Designing a nanobody against a Helicobacter HP0495 family protein

An arginine in a loop of our target, an HP0495 family protein from Helicobacter, meets three parts of the starting nanobody at once: the framework, CDR2 and CDR3. Every structure you meet here is predicted, and every verdict on binding comes from scoring those interfaces, not from experiment.

Here is the target: MRHIEGKPNIIYPCKWEFRIIGESQERLTTIIQELVQKPYNLIIKNHSSKGRFISMHLDVEVIDETERNSIYSALSSHPEVKMVL

And here is the starting nanobody: QVKLEESGGGLVQAGGSLRLSCAASGSISSLGFTGWFRQAPGKEREFVADITIINGRKYYADSVKGRFTIYRDNYKNTVYLQMNSLKPEDTAVYYCNALDVDTLEEYWGQGTQVTVSS

In silico complex, binder last:
Amino acid sequence: MRHIEGKPNIIYPCKWEFRIIGESQERLTTIIQELVQKPYNLIIKNHSSKGRFISMHLDVEVIDETERNSIYSALSSHPEVKMVL
Amino acid sequence: QVKLEESGGGLVQAGGSLRLSCAASGSISSLGFTGWFRQAPGKEREFVADITIINGRKYYADSVKGRFTIYRDNYKNTVYLQMNSLKPEDTAVYYCNALDVDTLEEYWGQGTQVTVSS
Repeated sequence: MRHIEGKPNIIYPCKWEFRIIGESQERLTTIIQELVQKPYNLIIKNHSSKGRFISMHLDVEVIDETERNSIYSALSSHPEVKMVL
Repeated sequence: QVKLEESGGGLVQAGGSLRLSCAASGSISSLGFTGWFRQAPGKEREFVADITIINGRKYYADSVKGRFTIYRDNYKNTVYLQMNSLKPEDTAVYYCNALDVDTLEEYWGQGTQVTVSS
């Protein structure tokens, strides 16, 4: 639906929500504790329809794009993290 | 809705090769990864391999590492399992599995029989 008008910029610092999908609530919680060295809120959302997967939301304040991308990269590189959105 | 269609199963001699295909159709834009499971008679369904759609990251069960290769053709929305050096213990029905990451709905195909004779 966007036209030729400018896109919005992200204004930092801001609250960022990462969606994290894996197979074990306990393991994902531990991984997040190890990788995120600042205050965050972690919300366990849902299991998938057949129960193999769990989805969690990680809410954390990020001070700039570099920090946001650093957290994304750390999470998405972990072998037990299936996907970060 | 998503439909998964497996193909490529059959009868093969030990040491042989097969390539399984899993074609996805329907509302597939949110599928996050696709994988393969197998179930031998009298056994529980077990993980074989999966591939993450966005970045192509692959993971294999220990029992198939070095013999099986999973890969994706993005153009055809198809995930393949190349199975080399087949053994009688690889005999099973092979099922394709996918997850929609927006809805968390899991999809399964109907399965394709792989039979490895000695």

We number sequentially along each chain, without an antibody scheme. That arginine is target Arg52, and its neighbor Phe53 shares the loop. Nearby strands present Ile21, Met83 and Leu85, along with the charged Arg19 and Lys82. Substitutions are always in the nanobody, and each variant is compared with the current lead, initially the starting design.

1. N55D/L104M is predicted to bind more tightly and becomes the current lead. In CDR3, Met104 keeps the backbone hydrogen bond to target Ser49 and trades packing against Asn46 for Phe53. Flexible methionine may fit that aromatic ring better, though we cannot separate it from the CDR2 substitution at 55, which has no lasting contact before or after.

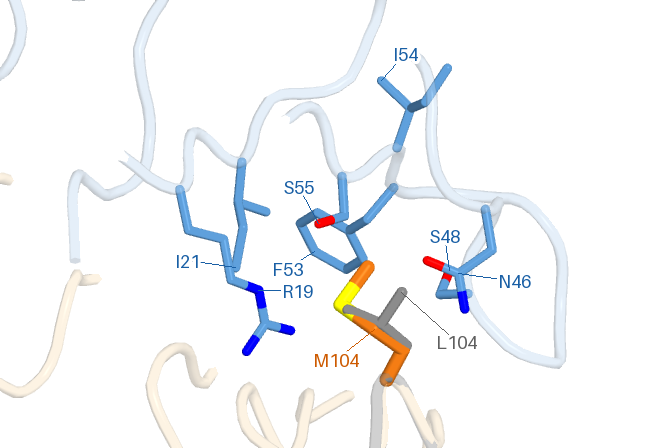
L104M near target Asn46, Ser48, Phe53 and Ser55, with the old side chain gray, the new one orange and target residues blue. These views use one predicted model apiece and draw its polar contacts as dashes; some don't hold up in repeat predictions, and the text doesn't count them.

2. F33G/D50K is far less likely to bind, by the model, which cannot place it reliably. In CDR1, Phe33 had rested against target Phe53 and Lys82; in CDR2, Asp50 had formed salt bridges with target Arg52 and Lys82. Glycine removes the packing, and lysine presumably turns attraction into repulsion.

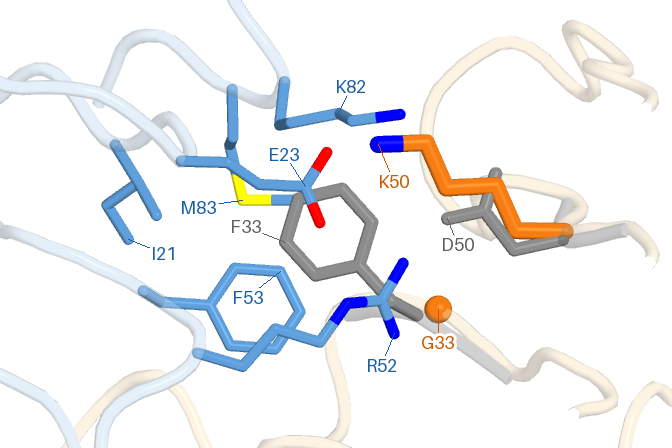
F33G/D50K laid onto the earlier pose, near target Arg52, Phe53 and Lys82.

3. R57K/E105Q scores about level, so the current lead stays. Arg57 in CDR2 hydrogen-bonds to the target backbone at Ser76, His78 and Val81, while lysine keeps only Ser76. In CDR3, Gln105 preserves the bond to target Ser49, which evidently needs no charge.

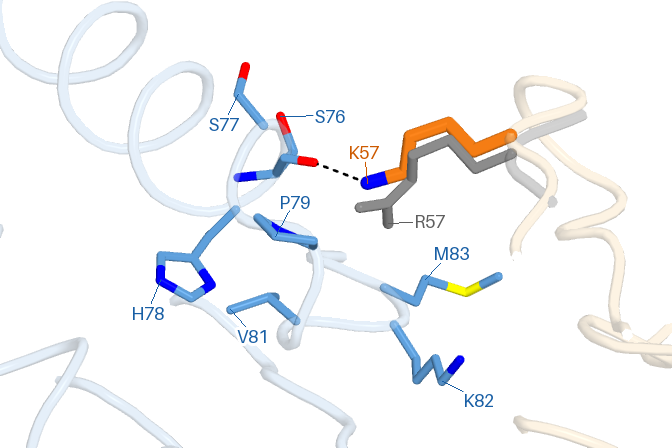
R57K beside target Ser76, His78 and Val81.

4. For D50S/Y59I, the predicted effect is negative. Ser50 loses both salt bridges. Also in CDR2, Tyr59 had packed against target Pro79 and hydrogen-bonded to its backbone, whereas isoleucine only grazes it. Either loss could matter, and new packing between binder Thr52 and target Met83 does not make up the difference.

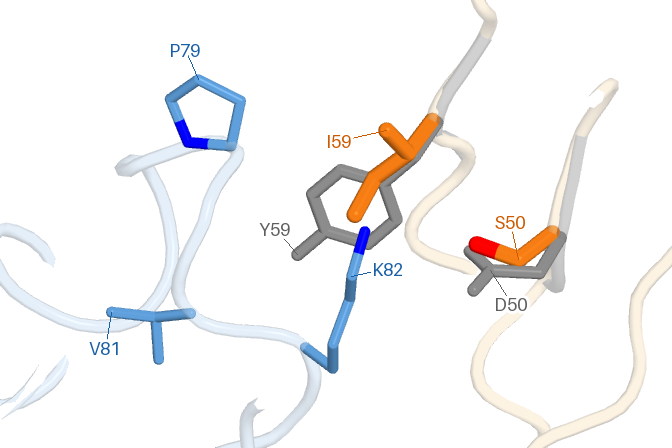
D50S/Y59I, with the old binder laid onto the new pose and target Pro79, Val81 and Lys82 drawn.

5. V101P/E105V leaves predicted binding essentially unchanged and is set aside. In CDR3, Pro101 retains the backbone bond to target Arg19 and the packing against Met83 and Leu85, while binder Leu99 takes over Ile21. Val105 cannot make the side-chain bond to target Ser49, so that bond looks dispensable.

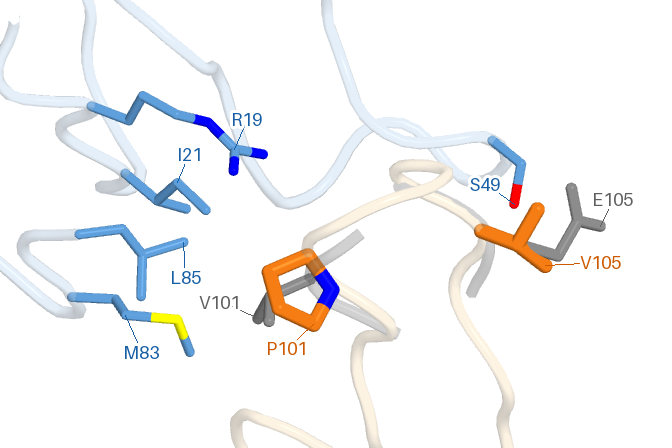
V101P/E105V near target Arg19, Ile21, Ser49, Met83 and Leu85.

6. Y59F/D102E ties by the score, and we keep the current lead. Without the hydroxyl, Phe59 loses the hydrogen bond to target Pro79 but still lies against it. In CDR3, the longer Glu102 turns a glancing contact with target Arg19 into a salt bridge. These effects may cancel, or both may be small.

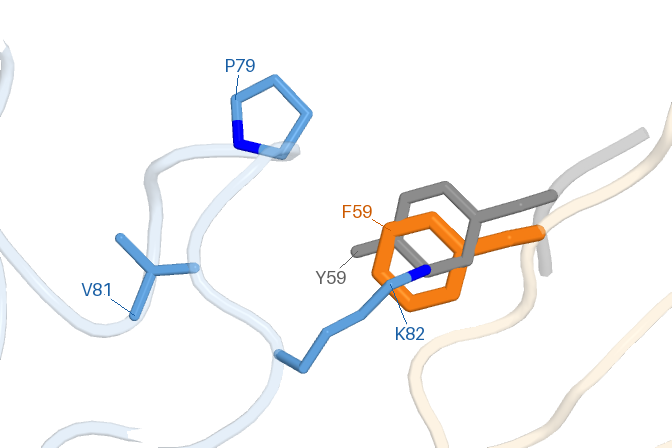
Y59F beside target Pro79, Val81 and Lys82.

7. F33E/R57W is predicted to bind much more weakly, and no trustworthy complex emerges. Glutamate puts a charge where the binder met target Phe53, and bulky tryptophan cannot reproduce arginine's spread of backbone hydrogen bonds. Either could be responsible.

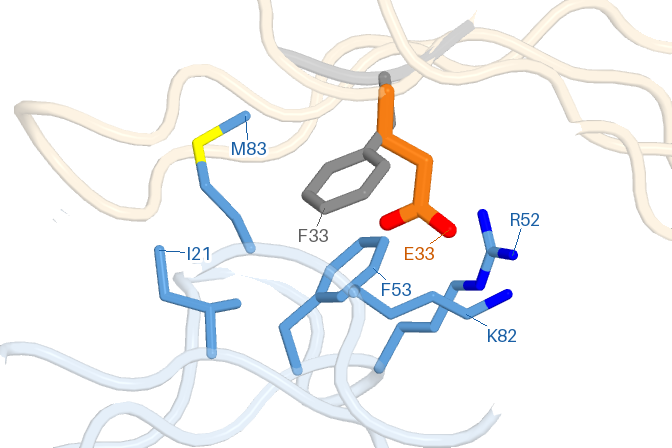
F33E laid onto the earlier pose, near target Phe53, Lys82 and Met83.

8. With Y59L/V101Y, the predicted effect is neutral, and the current lead stands. Leu59 leaves target Pro79, while Tyr101 keeps target Arg19, Met83 and Leu85 but loses Ile21. CDR1 readjusts: Phe33 lets go, and Thr34 engages target Arg52 and Phe53. So the contacts of binder Tyr59 appear replaceable here.

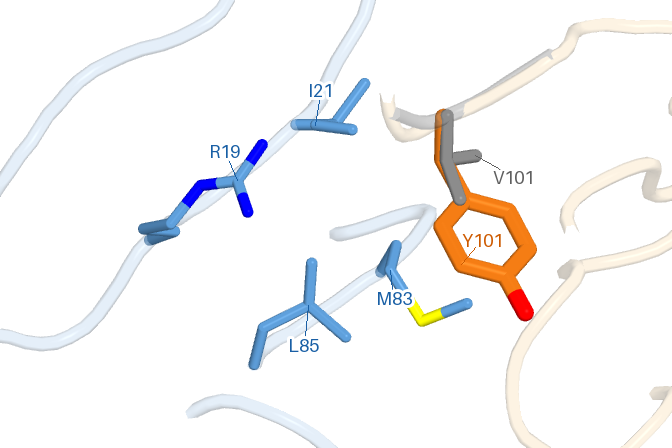
V101Y among target Arg19, Ile21, Met83 and Leu85.

9. F33L/R57K is superior by the score and becomes the current lead. Leu33 still meets target Phe53 and Lys82, and this time Lys57 keeps all three backbone partners. Since R57K brought no gain alongside E105Q, we might suspect a better fit for leucine, but the unchanged contacts do not explain the improvement.

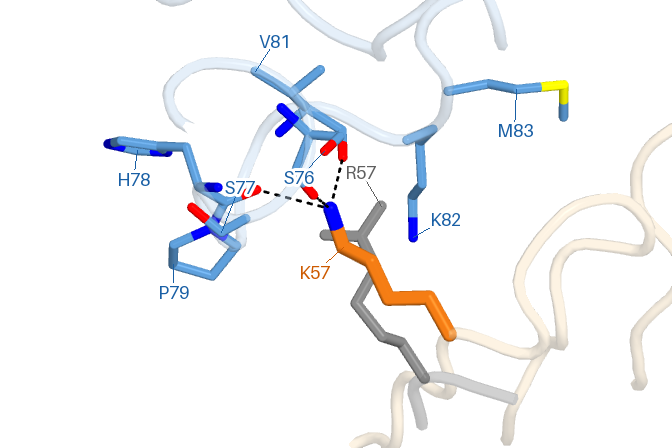
R57K near target Ser76, His78 and Val81.

10. T52V/L99F is more likely to bind, by the model, and we carry both forward. In CDR2, Val52 keeps threonine's contact with target Met83. In CDR3, Leu99 reached only target Phe53, while Phe99 adds Ile21, Ser48 and Met83. The larger ring plausibly fills this mostly hydrophobic patch, although Met104 gives up target Phe53 and valine may share the credit.

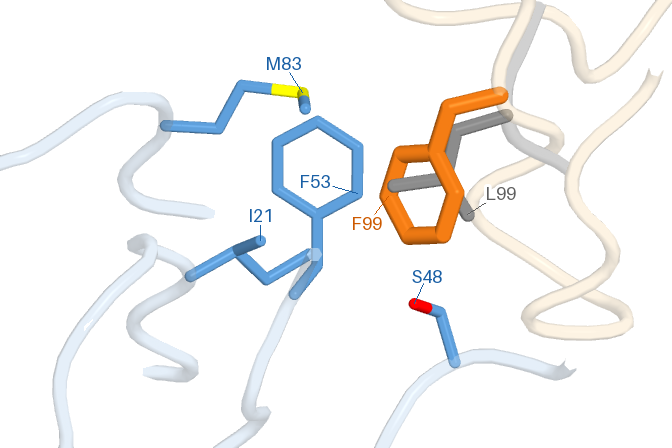
L99F among target Ile21, Ser48, Phe53 and Met83.

11. I54F/E106D is inferior by the score. In CDR2, Phe54 firms up a marginal contact with target Met83. In CDR3, the shorter Asp106 keeps glutamate's hydrogen bonds along the target loop from Ser48 to Arg52 but stops packing against Arg52. Binder Val101 also loses target Ile21, and Tyr59 its bond to target Pro79, so the cost may be spread around.

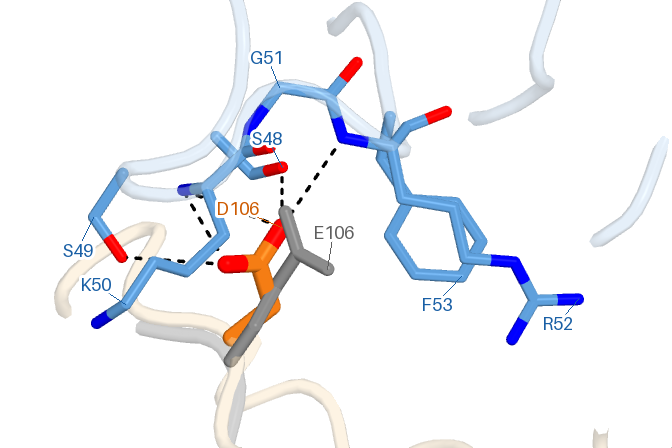
E106D along the target loop from Ser48 to Phe53.

12. For D50W/E106N, the predicted effect is strongly negative, and the binding arrangement becomes uncertain. Both acids go at once. Tryptophan cannot form salt bridges with target Arg52 and Lys82, and asparagine is probably a poorer acceptor for the loop's backbone NH groups.

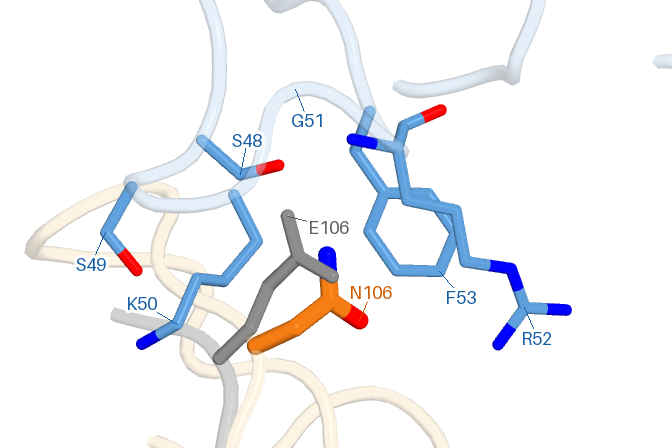
E106N laid onto the earlier pose, beside target Ser48 through Phe53.

13. L33G/D50E is about as likely to bind as the current lead, by the model, and is not kept. Gly33 abandons target Phe53, while Glu50 preserves both salt bridges despite approaching target Glu23. Because glycine is tolerated here, charge reversal looks the likelier cause in variant 2, though the backgrounds differ.

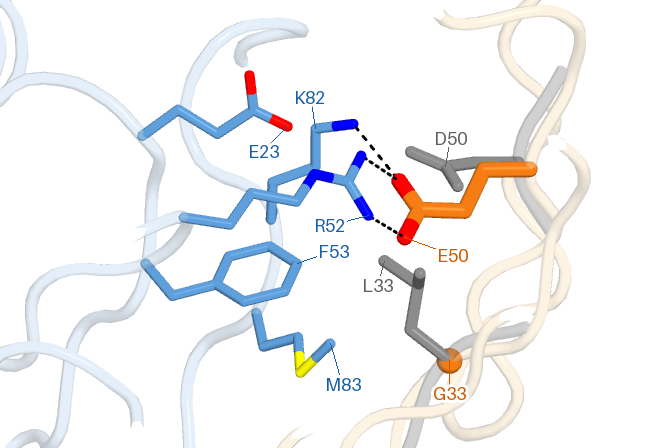
L33G/D50E near target Glu23, Arg52, Phe53 and Lys82.

14. K57G/E105K is predicted to bind far more weakly. Glycine erases the hydrogen bonds to the target backbone, by now at Ser76, Val81 and Lys82. Lys105 merely brushes target Ser49, but so did valine without evident cost. That points toward position 57, although a positive charge near target Lys50 could also hurt.

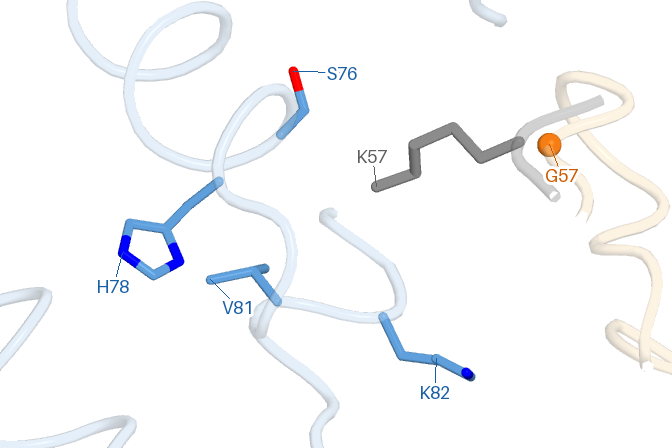
K57G beside target Ser76, His78, Val81 and Lys82.

15. Y59D/M104S is markedly inferior by the score. Asp59 exchanges target Pro79 for a salt bridge with Lys82. Ser104 keeps the backbone bond to target Ser49 and adds a hydrogen bond to Asn46, but loses methionine's packing, and binder Phe99 slips off target Met83. New polar contacts apparently cannot replace the lost packing.

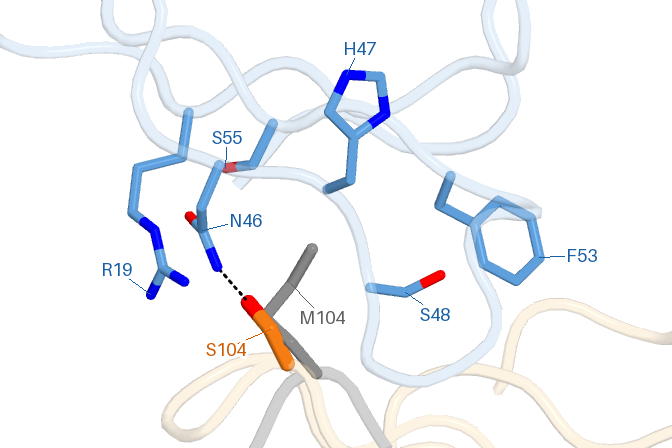
M104S near target Asn46, Ser48 and Ser55.

16. I28T/N97S is predicted to bind much more tightly and becomes the current lead. Position 28 in CDR1 has no persistent target contact either way. In CDR3, Ser97 gives up asparagine's hydrogen bond to target Arg52. The contacts do not account for this gain; a smaller side chain might give the arginine room, but that is conjecture.

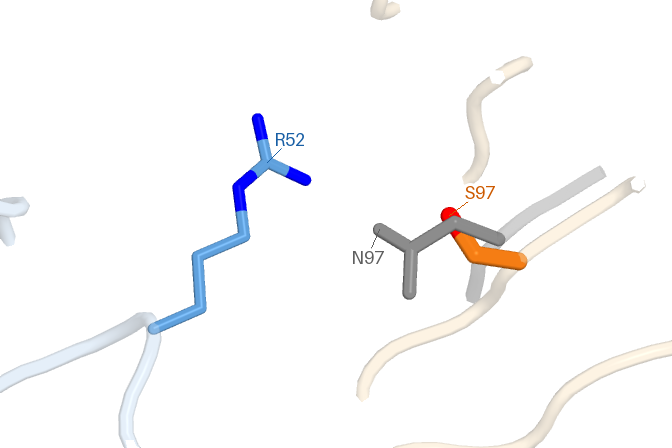
N97S beside target Arg52.

17. D50Y/E106T is much less likely to bind, by the model, which settles on no dependable placement. As in variant 12, both carboxylates flanking target Arg52 disappear. Tyrosine offers no charge, and threonine is probably too short for the loop's hydrogen bonds.

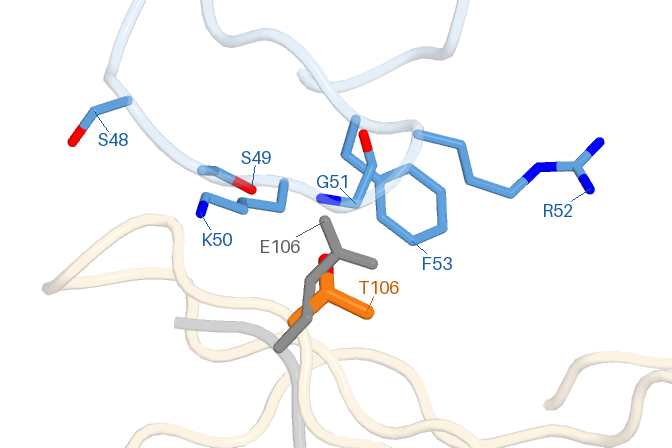
E106T laid onto the earlier pose, along target Ser48 through Phe53.

18. For D102S/E106L, the predicted effect is large and negative. Ser102 loses only a faint contact with target Arg19. Leu106 packs against target Lys50 and Arg52 and keeps its backbone bond to Ser49, but the side-chain hydrogen bonds vanish. With Asp50 intact, this is our clearest suggestion that the carboxylate at 106 matters in its own right.

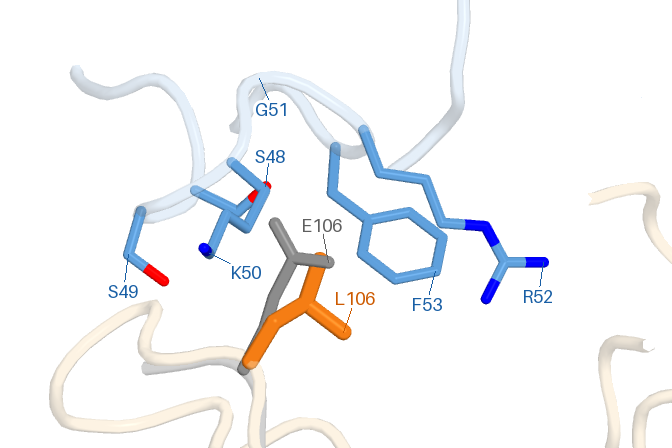
E106L against the target loop from Ser48 to Phe53.

The best design overall is variant 16, carrying I28T/F33L/T52V/N55D/R57K/N97S/L99F/M104 in place of Leu104. It is far superior to the start by the score, and its interface is predicted with confidence.

Its sequence is: QVKLEESGGGLVQAGGSLRLSCAASGSTSSLGLTGWFRQAPGKEREFVADIVIIDGKKYYADSVKGRFTIYRDNYKNTVYLQMNSLKPEDTAVYYCSAFDVDTMEEYWGQGTQVTVSS

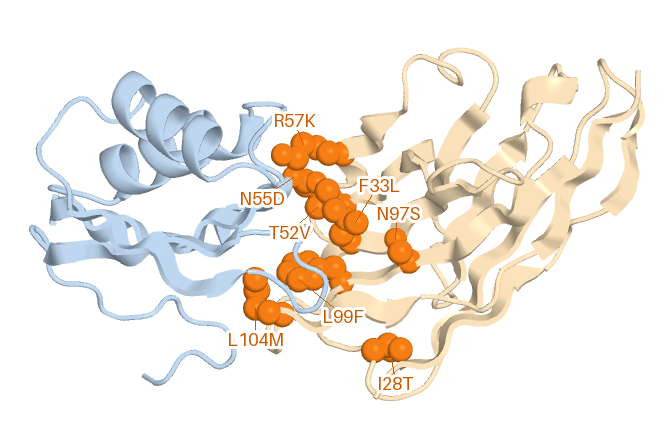
The final complex, with the target pale blue, the binder pale orange and side chains that differ from the start as orange spheres.

So what does this target want? The predictions favor two acids in the binder: aspartate or glutamate at 50 for target Arg52 and Lys82, and glutamate at 106 for the loop from Ser48 to Arg52. They favor a long, positive hydrogen-bond donor at 57, facing the target backbone around Ser76 and Val81. They also favor hydrophobic coverage of target Ile21, Phe53, Met83 and Leu85, supplied by binder Leu33, Val52, Phe99 and Val101, with Met104 packing beside target Ser48. Small Ser97 and Thr28 arrive together in the largest predicted gain, for reasons unknown.

Binder positions 59, 101, 102 and 105 accept some variety. Since substitutions always come in pairs, our warnings are inferences: avoid removing or reversing the charge at 50, replacing Glu106, putting glycine or tryptophan at 57, or swapping hydrophobic packing at 33 or 104 for polar side chains.